Nanobody substitutions at an interface with cysteine desulfurase

The target is cysteine desulfurase: MEFTKTVQISGDKDKYTISPEIKKYALLDLGFEQTNRGNFEYLGSLDTDNPFKPVARLRILINSDLDGFKMETLSGNGLRKINIFNHQRAAEFIQQYHYILDEMVARQIFTK

The starting binder is a nanobody, numbered sequentially along its chain: EVQLVESGGGVVQPGGSLRLSCAASGFSIFYVTMSWVRQAPGKGPEWVSSIFHLSGKIMYADSVKGRFTISRDNSKNTLYLQMNSLRPEDTALYYCAKDGIGRAWFRRSSQGTLVTVSS

All structures and outcomes here come from computation, and none has been measured by experiment.

The first candidate carries I101E, which is predicted neither to help nor to hurt binding. Binder I101 rests against target E33 and E41, whereas the glutamate only grazes target L43 and R57. Since giving up the isoleucine's packing has no evident cost, it probably contributes little. The starting design remains the template, the best design so far and the one on which the next candidate is built.

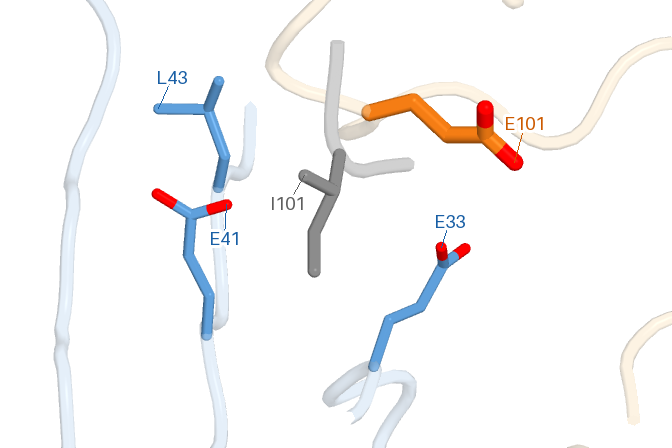
Binder substitution I101E near target E33, E41 and L43, with the old side chain in gray, the new one in orange and target residues in blue. In every panel, a dashed line is a polar contact in that particular model; the discussion ignores those that don't recur across predictions.

Relative to the template, F52R is expected to bind far worse. Binder F52 lies against target S45, D47, T48, P51 and Q96, mostly along one loop. The arginine variant cannot be placed reliably, so there are no new contacts to compare. One plausible reading is that this patch accepts a nonpolar side chain more readily than a charge that must shed its water. The template keeps F52.

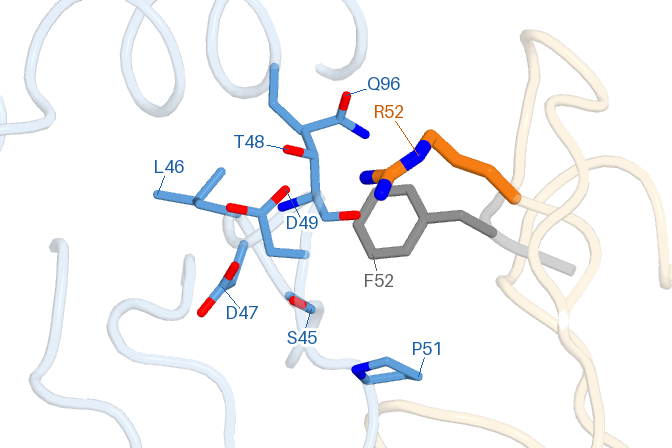
Binder F52R with target S45, L46, D47, T48, D49, P51 and Q96.

Think of S28R, in the first binding loop, as a predicted upgrade to binding. Binder S28 forms a hydrogen bond with target D29, backbone to backbone. Arginine keeps that bond and also lies against D29, whose negative charge may suit it. Elsewhere, binder K98 gains contact with target G31, while binder Y31 loses its hydrogen bond to target E103 and binder L54 leaves target I100. This candidate becomes the template.

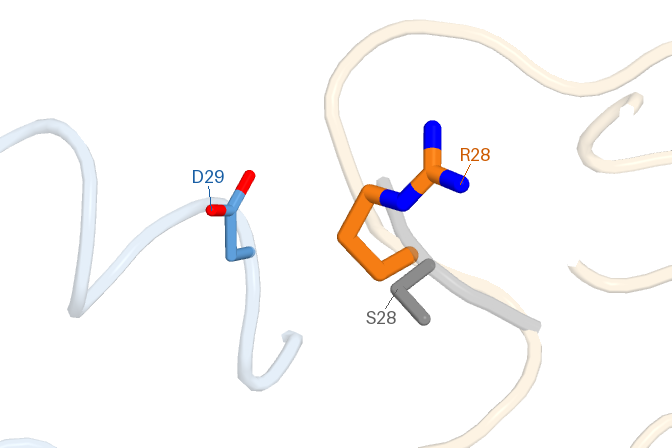
Binder S28R beside target D29.

Following I101G, the modelled complex shows essentially unchanged binding. In this template binder I101 only brushes target L43, and glycine is similarly marginal against target E33 and L43. There seems to be little to lose by removing the side chain, and the template stays as it is.

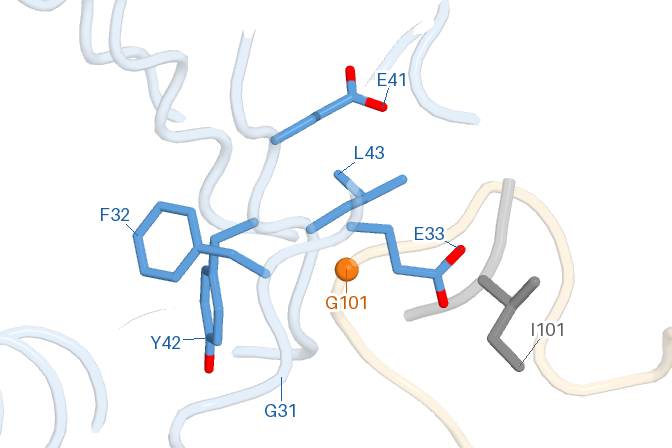
Binder I101G, with the old binder laid onto the new pose, near target G31, F32, E33, E41, Y42 and L43.

The prediction is that R28S, Y31F, F52W and W105L together greatly weaken binding. In the template, binder R28 lies against target D29, binder Y31 hydrogen-bonds to target R107, binder F52 meets target D47, T48 and P51, and binder W105 meets the target's own F52. No dependable arrangement emerges for the variant. A missing hydroxyl at 31, a bulkier ring at 52 and a smaller side chain at 105 could each matter, but their effects cannot be separated. None of the substitutions is kept.

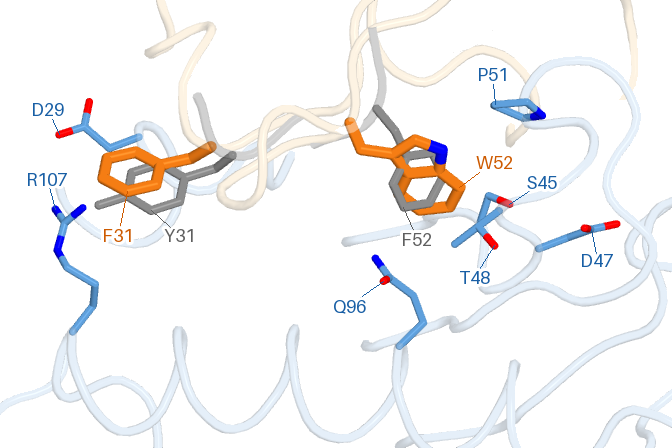
Binder F52W and Y31F with target D29, S45, D47, T48, P51, Q96 and R107.

Binding is next evaluated for R103G, in the third binding loop, which is predicted to help. Binder R103 has no lasting partner on the target, and glycine makes only glancing contact with target R57. However, binder Y31 regains its hydrogen bond to target E103, and binder L54 returns to target I100. Removing a bulky positive group near a target arginine may let the whole binder settle better. The template now carries S28R and R103G.

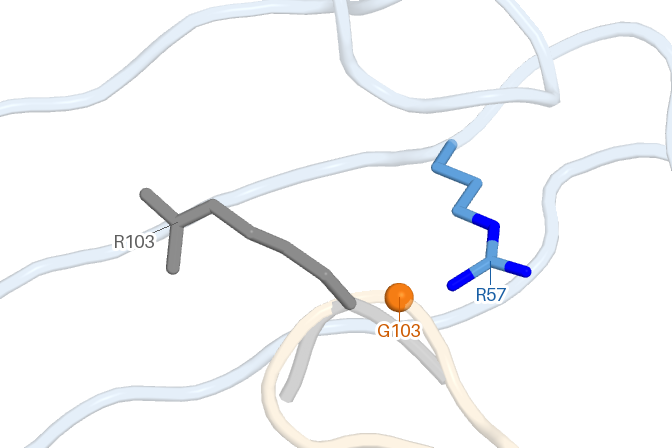
Binder R103G beside target R57.

Relative to this new template, I101G is predicted to bind about the same. Here binder I101 rests on target E33, while glycine holds no consistent contact. Once again the isoleucine's packing appears dispensable, but the substitution is not adopted.

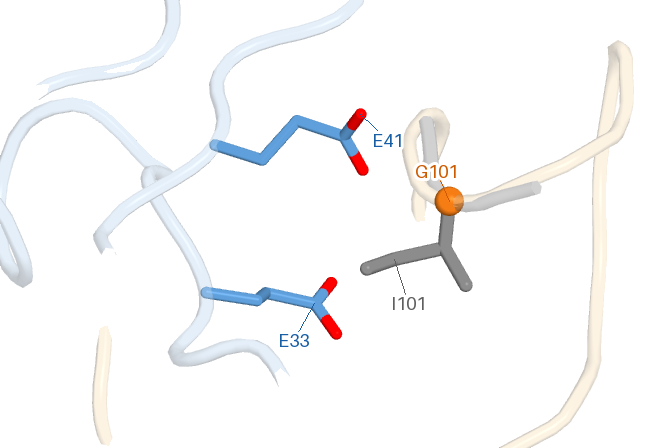
Binder I101G near target E33 and E41.

Think of G26L as a downgrade to computed binding. Binder position 26, at the start of the first binding loop, only skims target L28 as either glycine or leucine, so the contacts do not explain the result. The loop may need a backbone shape that glycine adopts more easily. G26 stays.

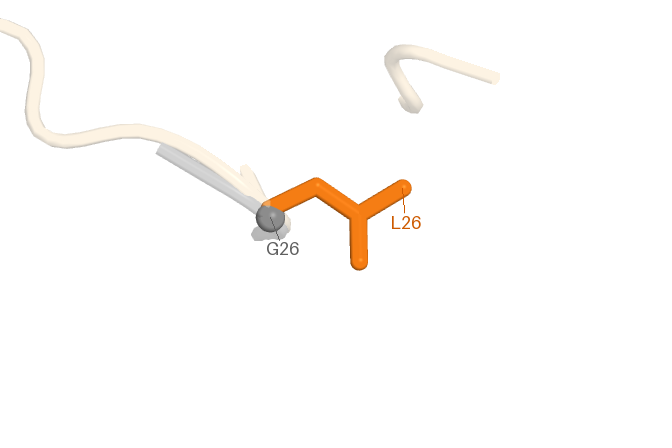
Binder G26L, with no target residue close enough to be drawn.

Following R28S, F52M, I101G and G102A together, the modelled complex shows improved binding. Binder S28 keeps the backbone bond to target D29 without the arginine's packing. Where binder F52 meets target S45, D47, T48 and Q96, the flexible, nonpolar methionine meets T48, P51 and Q96. Binder G101 gives up packing against target E33, but position 102, previously without a steady partner, now sets its alanine against target E33 and T35 and hydrogen-bonds through its backbone to target E41.

Elsewhere, binder T33, W47 and S55 gain contact with target P51, N50 and Y99, respectively. Binder L54 leaves target I100, and binder K57 loses its bond to the target T48 backbone and its salt bridge with target D49. The fit of M52 and A102 may account for the gain, though neither substitution is tested alone. All four enter the template.

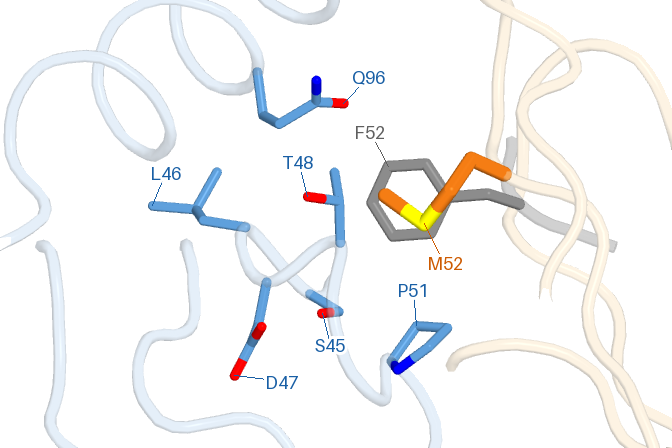
Binder F52M with target S45, L46, D47, T48, P51 and Q96.

The expectation is that G100I sharply weakens binding. Binder G100 pairs its backbone with that of target L43, on a strand, whereas isoleucine loses this hydrogen bond and hardly reaches L43. Neighbouring binder D99 also comes off target G44. A branched side chain probably keeps the backbones apart, and gains elsewhere, including a salt bridge from binder K57 to target D49, do not compensate. The template keeps G100.

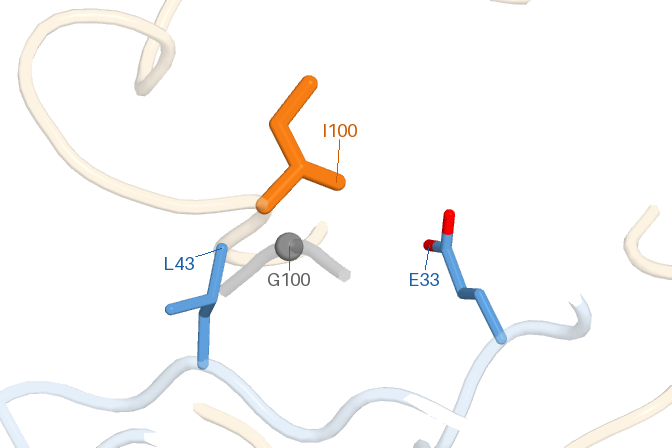
Binder G100I near target E33 and L43.

Binding is evaluated for G26E, M52V, L54D and R107K, which together are predicted to hurt it badly. Binder position 26 remains marginal against target L28. The shorter V52 loses target P51 and only grazes T48 and Q96. Binder D54 keeps target Y99 but loses target E103, which could repel it, and binder K107 fails to keep the arginine's salt bridge with target E33 despite having the same charge. The binder also shifts on the target, making blame harder to assign. The candidate is set aside.

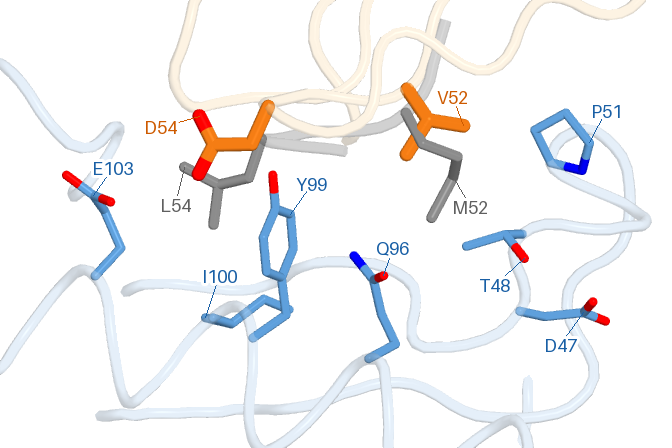
Binder M52V and L54D with target D47, T48, P51, Q96, Y99, I100 and E103.

Relative to the template, G26V is predicted to bind much worse. Glycine skims target L28, and valine adds only a faint touch on target D29. Other contacts rearrange: some appear, but binder V2, W47 and S55 lose their packing against target E33, N50 and Y99, respectively. Valine's restricted backbone may alter the loop, with effects that spread across the interface. G26 is retained.

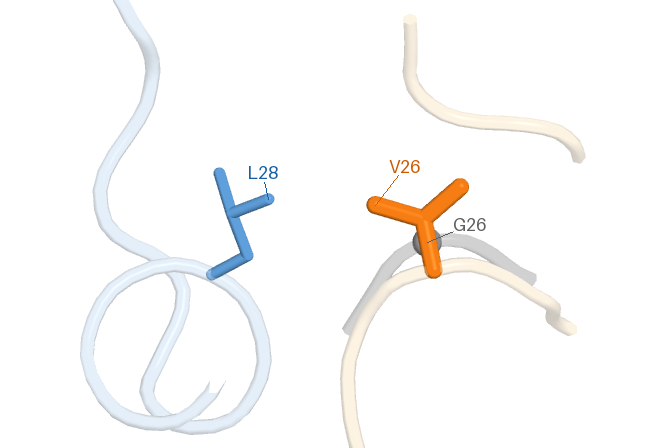
Binder G26V beside target L28.

Think of M52H as a large downgrade to predicted binding. Binder M52 spans target T48, P51 and Q96, while histidine holds only T48. Binder T33 also loses target P51. New salt bridges, from binder K57 to target D49 and binder D99 to target R57, do not rescue the candidate. A rigid, polar ring seems less able than methionine to cover the proline and its surroundings, and M52 stays.

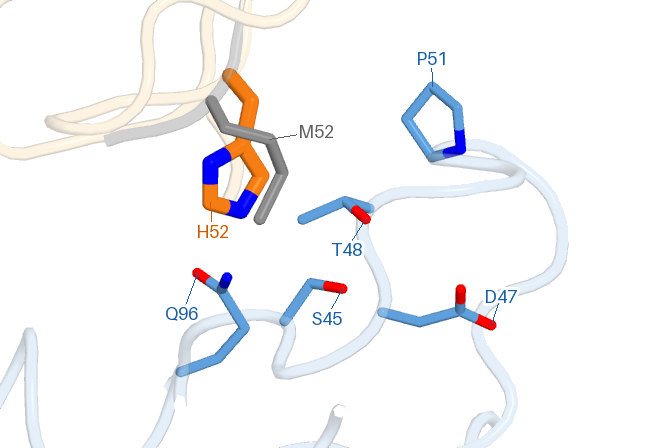
Binder M52H with target S45, D47, T48, P51 and Q96.

Following G26N, computed binding is about unchanged. Asparagine, like glycine, scarcely reaches target L28. It also tolerates backbone angles that are common for glycine and unfavorable for leucine and especially valine, so loop shape could explain the pattern at this binder position. The template is unchanged.

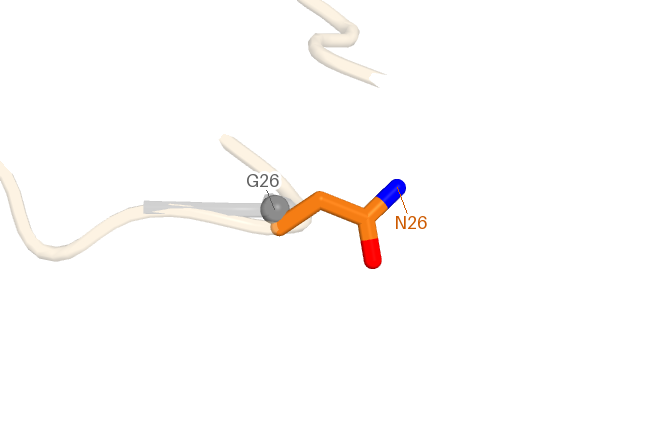
Binder G26N, with no target residue near enough to appear.

The prediction for S35G, M52F, H53P and F106Y together is much weaker binding. Binder position 35 loses its faint contact with target F52. Phenylalanine at binder 52 keeps target T48 and P51 but trades Q96 for D47. Binder H53 rests on target I100, whereas proline only brushes target Q96, and binder Y106 leaves target F52 for a light touch on target E33. The binder shifts as a whole. Proline may distort the second binding loop, but no single cause is isolated, and nothing is carried forward.

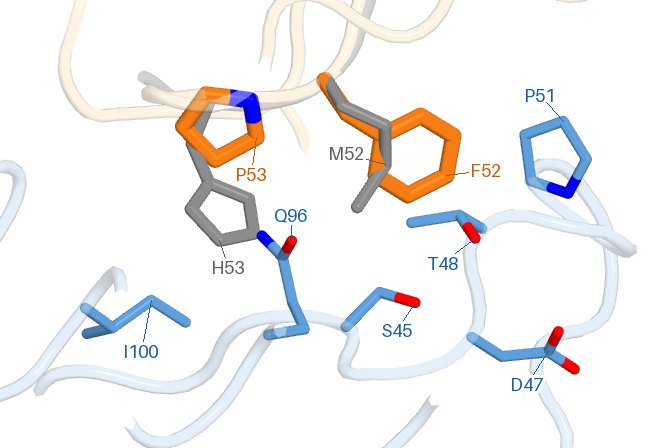
Binder M52F and H53P with target S45, D47, T48, P51, Q96 and I100.

Binding is evaluated for Y31F, T33S, S55N and K98S, a combination computed to hurt it severely. Binder F31 still lies against target L30, E103 and R107, but without a hydroxyl it loses the hydrogen bonds to E103 and R107. Binder S33, lacking threonine's methyl group, loses target P51, while binder N55 keeps target Y99. Binder S98 gives up the lysine's salt bridge with target E33 and its bond to the target G31 backbone. These losses probably add up, though their shares are unknown. The template stands.

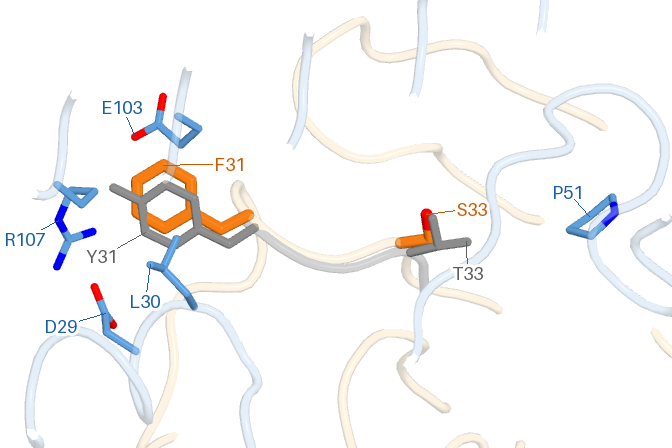
Binder Y31F and T33S with target D29, L30, P51, E103 and R107.

Relative to the template, G100V is expected to bind far worse. The backbone hydrogen bond from binder G100 to target L43 again disappears, leaving valine in only slight contact with target E33, L43 and R57. Valine and isoleucine both branch close to the backbone, and their shared outcome suggests there is no room for that bulk. G100 stays.

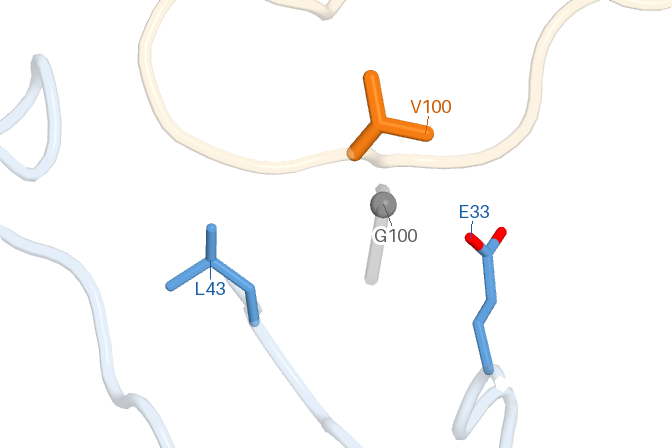
Binder G100V near target E33 and L43.

Think of K57I as a neutral substitution for predicted binding. Binder K57 lies against target T48 and hydrogen-bonds to it, while isoleucine merely grazes target T48 and Q96. The lysine's bond may be worth little because water offers similar partners. The template keeps K57.

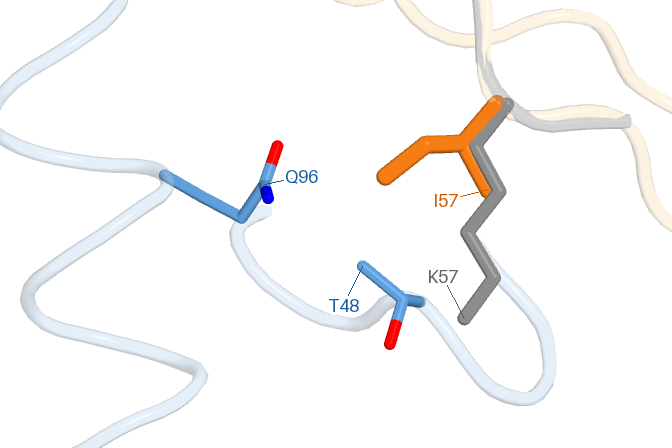
Binder K57I near target T48 and Q96.

Following F106Y, the modelled complex shows about the same binding. Either ring at binder position 106 lies against target F52, so the added hydroxyl appears to be tolerated. This suggests that F106Y alone does not explain the poor result of the earlier combination containing it. The template keeps F106.

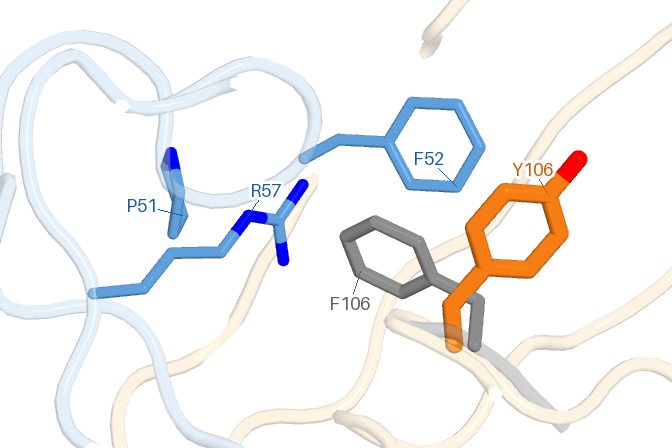
Binder F106Y with target P51, F52 and R57.

The best design overall is the ninth candidate, which differs from the start by F52M, I101G, G102A and R103G, with position 28 back to serine. Its interface is modelled with confidence, and it is predicted to bind far better than the starting nanobody.

Its sequence is: EVQLVESGGGVVQPGGSLRLSCAASGFSIFYVTMSWVRQAPGKGPEWVSSIMHLSGKIMYADSVKGRFTISRDNSKNTLYLQMNSLRPEDTALYYCAKDGGAGAWFRRSSQGTLVTVSS

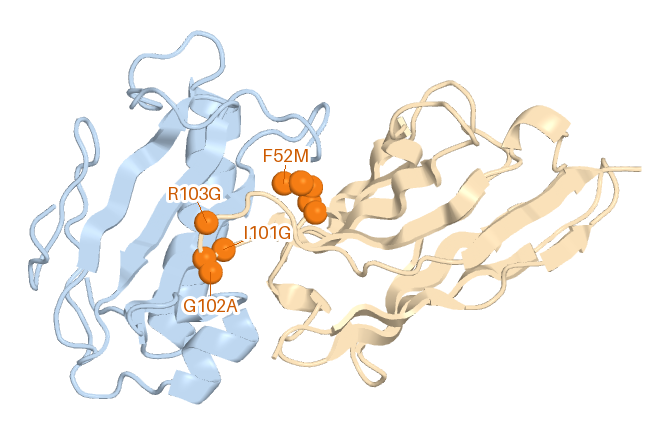
The whole final complex, with the target in pale blue, the binder in pale orange and the side chains that differ from the start as orange spheres.

Against this target, the predictions favor small residues where the third binding loop approaches the target's strands. The clearest case is binder G100, whose backbone bond to target L43 is lost with valine or isoleucine. Glycine is preferred to arginine at binder 103, and in the best design both G103 and A102 offer backbone hydrogen bonds to target E41, although the alanine's benefit is not isolated. Nearby, binder K98 and R107 pair their positive charges with target E33.

At the target loop around T48 and P51, the predictions favor a nonpolar side chain at binder 52, with methionine in the best design and both arginine and histidine strongly disfavored. Binder T33 helps cover target P51, and the aromatic binder residues W47 and F106 meet target F52. Along the target helix, binder Y31 hydrogen-bonds to target E103 and R107, while binder H53 and L54 cover target Y99, I100 and E103. Keeping Y31, T33, H53, L54, K98 and R107 on the binder looks prudent, though their replacements are tested only in combinations.

The predictions also favor glycine or asparagine at binder 26 over leucine or valine, even though the position hardly meets the target. There is more freedom at binder 57 and 101, and either phenylalanine or tyrosine serves at 106. Above all, they argue against trading the close backbone fit at 100 or the nonpolar packing at 52 for extra salt bridges elsewhere.